# Fitting a nanobody to CheW

The target is the chemotaxis protein CheW from Methanospirillum: MAVAEAGAPAPIHSISSQSGDEIQVVEFLLEEDQFAINLFDVREIVEYTRITPLPGSARYIKGIIDLRGEITTIIDLKEKMGISAHKKNQEQSRIIVIDSSVTKGKTGILVDDVTTVMSVTTSQIDQKTCDKDDTSYILGIIKQKQGDRESEKTDLIIWLDIPRMLRDLGQ

The starting binder is a 116-residue nanobody: QLQLVESGGGLVQAGGSMRLSCAASGTNLIYSMGWHRQAPGKQRELVAKIIGGRTEYDDSVKGRFTISRDNTKNTVYLQMNSLKVEDTAVYYCAARVLWDGDKIYWGQGTQVTVSS

A model of the two together, with the target as the first chain:
Amino acid sequence: MAVAEAGAPAPIHSISSQSGDEIQVVEFLLEEDQFAINLFDVREIVEYTRITPLPGSARYIKGIIDLRGEITTIIDLKEKMGISAHKKNQEQSRIIVIDSSVTKGKTGILVDDVTTVMSVTTSQIDQKTCDKDDTSYILGIIKQKQGDRESEKTDLIIWLDIPRMLRDLGQ
Amino acid sequence: QLQLVESGGGLVQAGGSMRLSCAASGTNLIYSMGWHRQAPGKQRELVAKIIGGRTEYDDSVKGRFTISRDNTKNTVYLQMNSLKVEDTAVYYCAARVLWDGDKIYWGQGTQVTVSS
């Protein structure tokens, strides 16, 4: 009679399939324009909550929130990118909380809405126009067709290097 | 509200194959989906997980089980091949959503029984 040894489950081993064919991104809005950030850079999305201003901070630092006991610095992404804001009601905004592997401190970015997690293939991504001067934090432009064959309209989604932007801000 | 519905369980002979599916509805902000299982008298354990195109497997199922995801239907599949009696368990679909913290949602479970 074999006696099964009592033991903890085997350690979790991560085996990532090496694929350059698809990435997943979180799509969000700043005003009327579509943007994306890599899924792995995002920890969570929270609804707008009152942000406590920090006196003397840079204009693009909206302030801080207490997220389950952890102070999280909120970056106004429209202000950082120089996008003119027409909305006056911050209560409809969303906060994308950035994964702890990306920044030294807890950081979130304030955006106008978060729409979906989407899969994109490398064939949908145009990176040739984005490295001319390296000042924009744009990784590429994602081209998303509107579904119809031979449609003239293609949604252009700006794929951002939020990790680099945040590191350059000292986060 | 996120809802997870599993299907595909049942009885199978050792060495056989079975495919589980889990459909998610109620949100399009799903970070990861996966499968856990709980054998009688044991704790629930991770079987397989898929996050952003990356897959993770427990060592006991590597090479035999394959997780895949149909993002257009928010559905995850677990293809189980070369089944063993020790794979007998209730299999639970799990999903983590991006909304409001690290909440993990669970299906009600589907029984998989592998007979010798």

The site on CheW combines a helical patch, carrying hydrophobic Leu39 and Phe40, with strands around Ile45 and Thr116 that offer backbone hydrogen bonds. The nanobody meets it with three loops, CDR1, CDR2 and CDR3. Numbering is sequential along each chain and follows no antibody scheme.

Each variant is built on the best design so far, called the template, and compared with it. All structures, gains and losses here are computed, not measured.

## Variant 1

The replacements are isoleucine 51 to glutamate and threonine 55 to lysine in CDR2, and tryptophan 99 to methionine in CDR3. Ile51 rests against target Phe40, Thr55 has no lasting contact, and Trp99 grazes target Ile45, Glu47 and Arg94.

Predicted binding is much weaker, and no reliable pose emerges. Placing a charge beside target Phe40 may be costly.

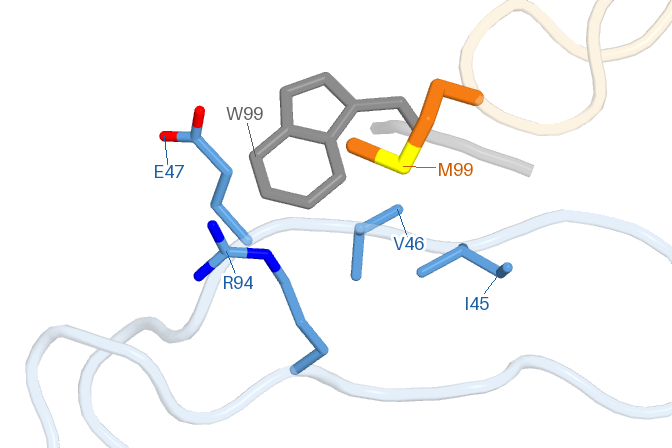
Tryptophan 99 (gray) to methionine (orange), with target Ile45, Glu47 and Arg94 (blue). Each close-up shows one of several predicted models, with close polar atoms joined by dashes; the discussion ignores those that don't recur across predictions.

## Variant 2

This variant changes glycine 53 to proline, tyrosine 57 to phenylalanine and aspartate 100 to threonine. Only Asp100, in CDR3, holds a steady contact, a backbone hydrogen bond with target Ile45.

The nanobody is expected to be a far weaker binder than the template. Its placement is uncertain, so contacts offer no explanation, though rigid proline could distort CDR2.

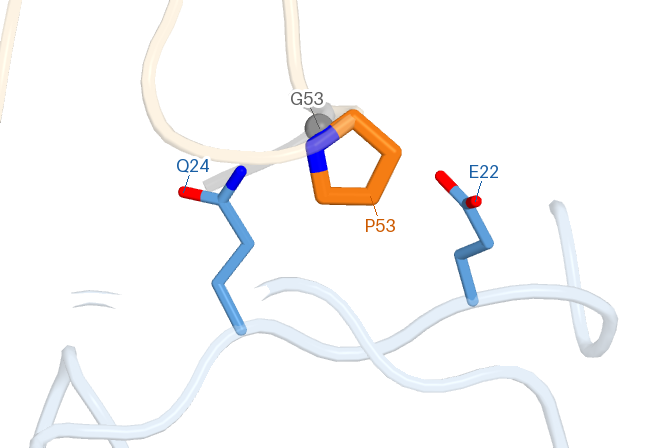
Glycine 53 to proline, overlaid on the template's pose near target Glu22 and Gln24.

## Variant 3

Leucine 29 to isoleucine and isoleucine 30 to leucine alter CDR1, while arginine 96 to leucine alters CDR3. Leu29 leans on target Thr116, Ile30 brushes target Val117, and Arg96 has no steady partner.

The modelled effect on binding is strongly detrimental. No dependable pose remains, and the cause is unresolved.

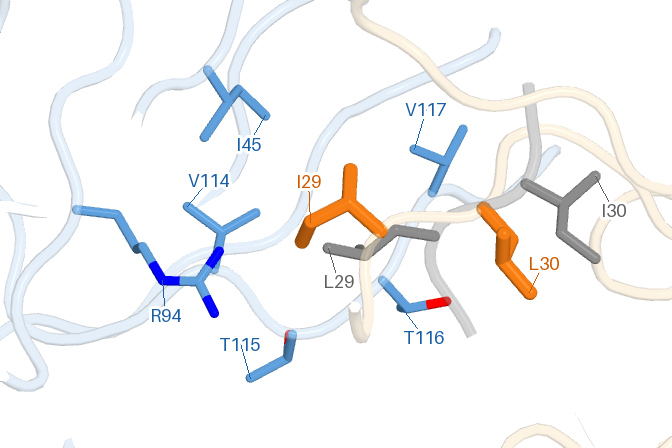
Leucine 29 to isoleucine and isoleucine 30 to leucine, with target Thr116 and Val117.

## Variant 4

The sole replacement is asparagine 28 to leucine in CDR1. Asn28 lies against target Thr116 and hydrogen-bonds to it and to the backbone of target Thr115. Its own backbone pairs with target Val117.

A large loss in affinity is predicted, with no trustworthy pose. Leucine is similar in size but its side chain cannot hydrogen-bond, which suggests that the amide anchors this loop.

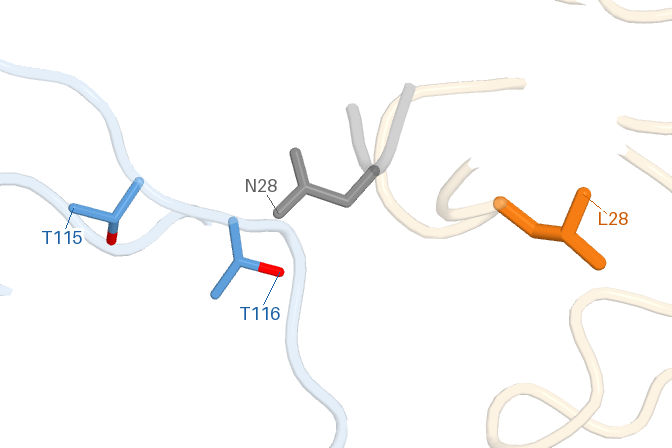
Asparagine 28 to leucine, overlaid on the template's pose beside target Thr115 and Thr116.

## Variant 5

Each loop changes: isoleucine 30 to methionine, glycine 52 to glutamine and leucine 98 to phenylalanine. Ile30 skims target Val117, and Gly52 skims target Gln24, Leu39 and Phe40. Leu98 meets target Ile45 through packing and a backbone hydrogen bond.

The computed outcome is a severe loss of binding, and the pose is unclear. The larger side chains at 52 and 98 may crowd the interface.

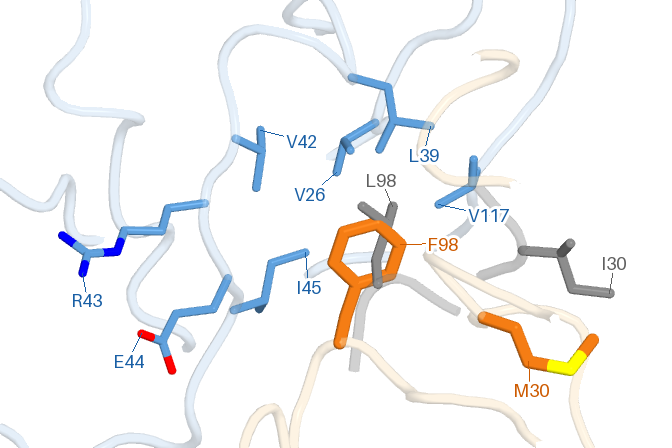
Leucine 98 to phenylalanine and isoleucine 30 to methionine, with target Leu39, Ile45 and Val117.

## Variant 6

Isoleucine 51 to glutamate and tryptophan 99 to methionine return, now with glutamate 56 to threonine in CDR2. Ile51 contacts target Phe40, Trp99 only grazes CheW, and Glu56 has no stable contact.

The prediction is lower affinity, again without a reliable pose. As in variant 1, glutamate may be a poor neighbor for the target's aromatic ring.

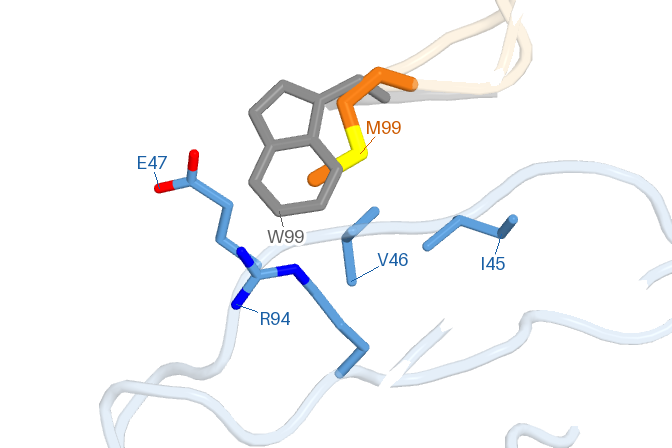
Tryptophan 99 to methionine, with target Ile45, Val46, Glu47 and Arg94.

## Variant 7

Now tryptophan 99 to methionine stands alone, removing the ring that lightly touches target Ile45, Glu47 and Arg94.

Predicted binding is stronger, and this becomes the template. Met99 settles against target Ile45, perhaps because a flexible chain fits there better than a broad ring. The pose shifts, and the binder's framework gains hydrogen bonds from Arg69 to target Gln24 and from Asn71 to target Glu22. The losses in variants 1 and 6 therefore probably stem from their other replacements, with Glu51 the shared suspect.

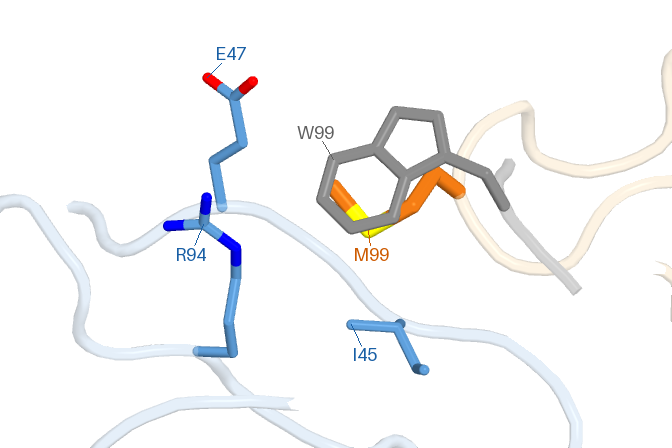
Tryptophan 99 to methionine, with target Ile45, Glu47 and Arg94.

## Variant 8

The replacements are arginine 54 to isoleucine, arginine 96 to aspartate and methionine 99 to isoleucine. Arg54 rests on target Phe40 and Met99 on target Ile45. Arg96 now hydrogen-bonds to the backbone of target Arg43, despite their like charges.

This is expected to be a much weaker binder. Ile99 keeps its partner, but Ile54 moves to target Ile15 and Gln24, and Asp96 loses contact. The shifted pose also breaks hydrogen bonds to target Val117 and Gln24, so the cost may be spread across the interface.

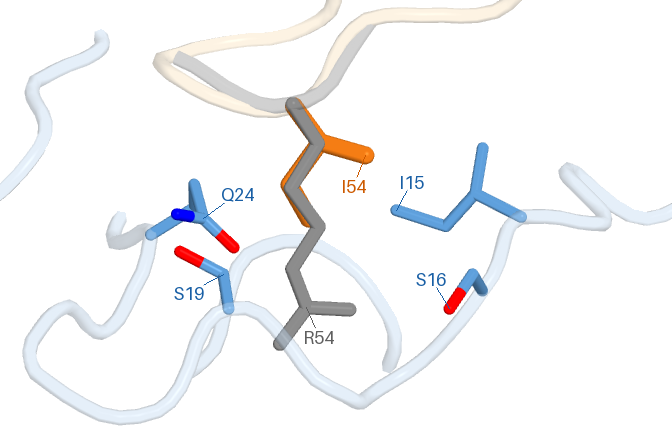
Arginine 54 to isoleucine, shown in the variant's pose with target Ile15 and Gln24.

## Variant 9

Asparagine 28 to tyrosine joins glycine 52 to leucine and methionine 99 to tyrosine. Asn28 bonds to the target's Thr116 strand, the Gly52 backbone bonds to target Gln24, and Met99 touches target Ile45.

The computed effect is highly unfavorable, leaving no convincing pose. All three residues grow, so crowding is plausible, on top of the missing amide at 28.

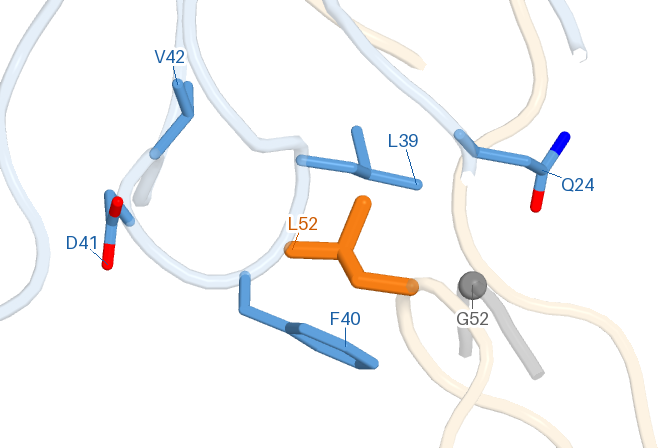
Glycine 52 to leucine, overlaid on the template's pose near target Gln24, Leu39 and Phe40.

## Variant 10

This variant combines tyrosine 31 to lysine in CDR1 with glycine 52 to alanine and threonine 55 to lysine in CDR2. Tyr31 lies against target Leu39, Gly52 bonds to target Gln24, and Thr55 has no steady partner.

A gain in affinity is predicted, and all three replacements enter the template. Lys31 hydrogen-bonds to the backbone of target Val42. Ala52 keeps its backbone bond and adds packing against target Phe40, while Lys55 remains unengaged. As the pose shifts, binder Leu98 reaches target Leu39 and binder Arg69 releases target Gln24. Lysine's reach at 31 and alanine's small methyl group may both help, but neither is tested alone.

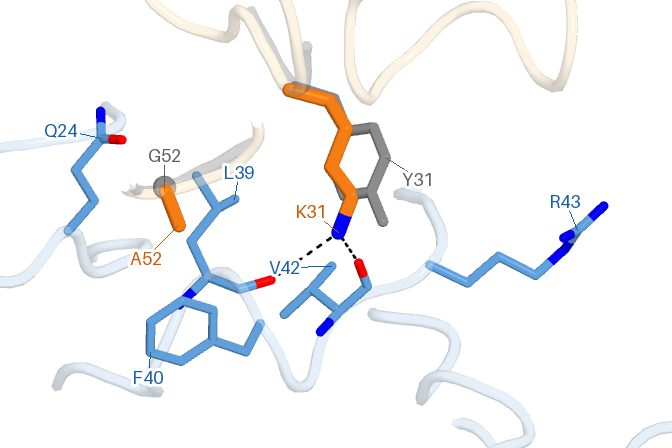
Glycine 52 to alanine and tyrosine 31 to lysine, with target Gln24, Leu39, Phe40 and Val42.

## Variant 11

Next come asparagine 28 to tryptophan, lysine 31 to leucine and arginine 54 to tyrosine. The old side chains hydrogen-bond to the target backbone at Thr115, Val42 and Gly7, respectively. Arg54 also lies against target Pro9 and Phe40.

The modelled outcome is a steep loss of binding, with no settled pose. Giving up those hydrogen bonds together is a plausible cause.

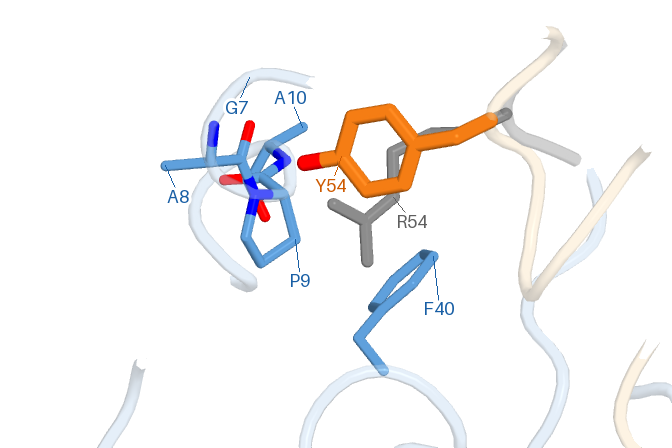
Arginine 54 to tyrosine, overlaid on the template's pose with target Gly7, Pro9 and Phe40.

## Variant 12

Arginine 54 to aspartate shortens the side chain that spans target Gly7, Pro9 and Phe40, and reverses its charge.

The prediction is reduced affinity. In a shifted pose, Asp54 retains only target Phe40. Aspartate cannot donate a hydrogen bond to a backbone carbonyl and lacks arginine's reach, which may explain the loss.

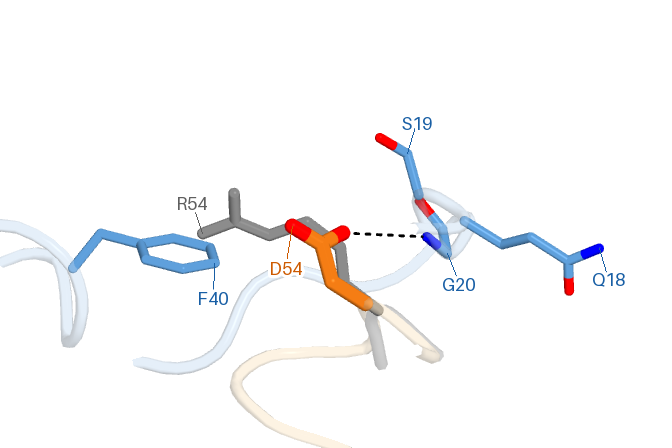
Arginine 54 to aspartate, shown in the variant's pose with target Gln18, Ser19 and Phe40.

## Variant 13

The replacements are asparagine 28 to tryptophan, alanine 52 to glutamine and aspartate 58 to tyrosine. Asn28 grips the target's Thr116 strand, Ala52 meets target Gln24 and Phe40, and Asp58 in CDR2 has no lasting contact.

Predicted binding is far weaker. The pose moves, and Trp28 touches target Thr116 without any of asparagine's hydrogen bonds. Gln52 engages target Gln24 more closely but leaves Phe40. The new contacts apparently fail to repay those lost.

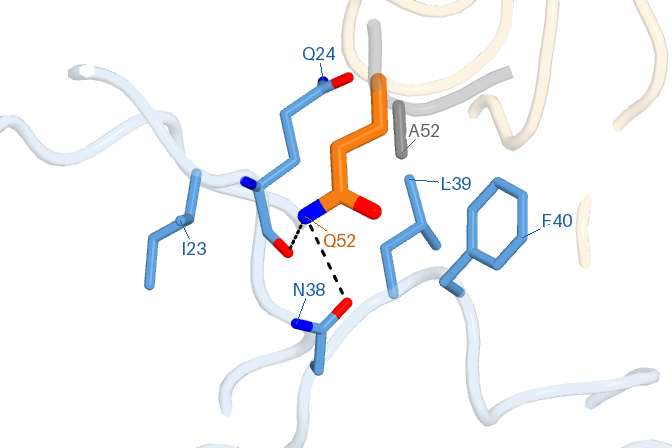
Alanine 52 to glutamine, with target Gln24, Leu39 and Phe40.

## Variant 14

Leucine 98 to valine trims a CDR3 residue that nestles against target Leu39 and Ile45 and pairs with the latter's backbone.

The nanobody is expected to bind much more weakly than the template. Val98 keeps its links to target Ile45 but trades target Leu39 for Val117 as the pose shifts. Leucine's extra length seems necessary to bridge helix and strand.

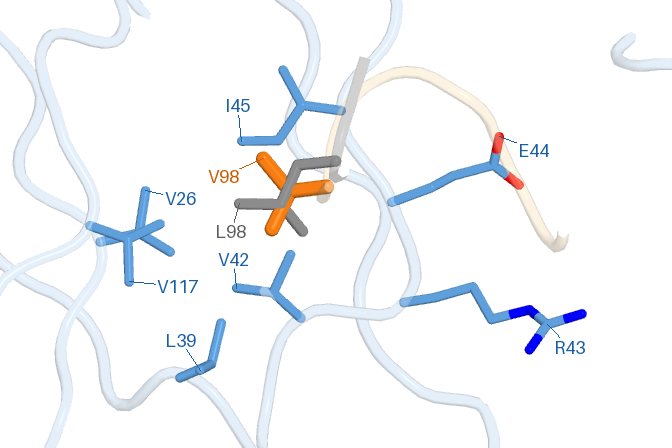
Leucine 98 to valine, with target Leu39, Ile45 and Val117.

## Variant 15

Here leucine 98 to valine accompanies arginine 54 to tyrosine and arginine 96 to tyrosine. Leu98 bridges target Leu39 and Ile45, while the arginines bond to the target backbone at Gly7 and Arg43.

The computed effect is sharply negative, and the binder cannot be placed reliably. Val98 alone could account for this, so the tyrosines' share is unknown.

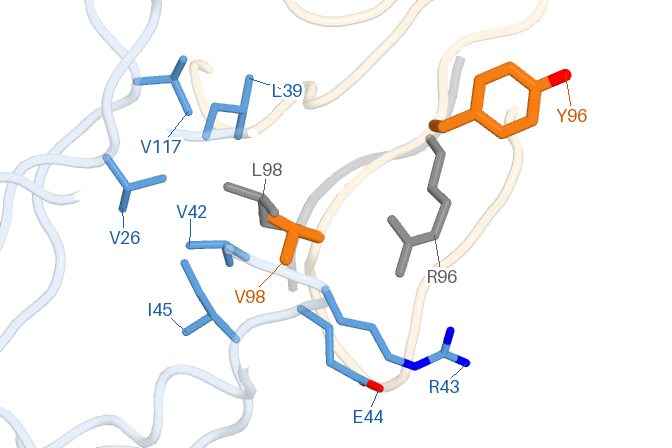
Leucine 98 to valine and arginine 96 to tyrosine, overlaid on the template's pose with target Leu39, Arg43 and Ile45.

## Variant 16

Alanine 52 to tryptophan enlarges the CDR2 residue that touches target Phe40 and bonds through its backbone to target Gln24.

A large drop in affinity is predicted. Trp52 spreads over target Gln24, Leu39, Val117 and Ser119, but loses its backbone bond. The pose shifts, also breaking the bonds from binder Asn28 to target Thr116 and from binder Lys31 to target Val42. The bulky ring probably pushes CDR1 out of position.

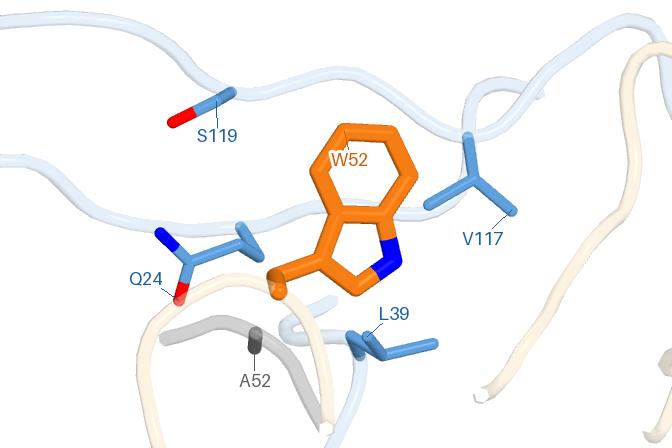
Alanine 52 to tryptophan, shown in the variant's pose with target Gln24, Leu39, Val117 and Ser119.

## The resulting design

The best design is variant 10: QLQLVESGGGLVQAGGSMRLSCAASGTNLIKSMGWHRQAPGKQRELVAKIIAGRKEYDDSVKGRFTISRDNTKNTVYLQMNSLKVEDTAVYYCAARVLMDGDKIYWGQGTQVTVSS

It carries tyrosine 31 to lysine, glycine 52 to alanine, threonine 55 to lysine and tryptophan 99 to methionine. Its predicted binding is far better than the starting nanobody's, with moderate confidence in the modelled interface.

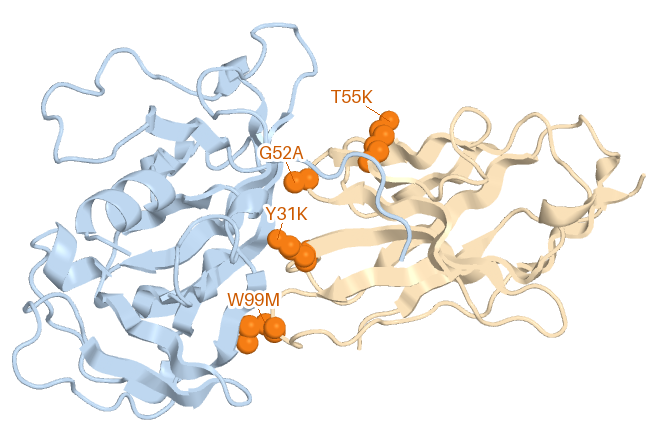
The whole complex, with CheW pale blue, the nanobody pale orange and the replaced side chains as orange spheres.

## What CheW wants from a binder

The predictions favor polar side chains that hydrogen-bond to the target's backbone. Binder Asn28, at target Thr115, and Arg54, at target Gly7, are each supported by a single-replacement variant. Binder Lys31 and Arg96 make similar bonds to target Val42 and Arg43, but change only in combinations.

They also favor hydrophobic side chains of fitting size: leucine at 98 across target Leu39 and Ile45, flexible methionine at 99 against target Ile45, and small alanine at 52 beside target Phe40.

They disfavor removing the amide at 28, shortening 98, adding bulk at 52, and placing an acid at 54 or, less certainly, 51. On this surface, extra packing is not expected to make up for displaced hydrogen bonds.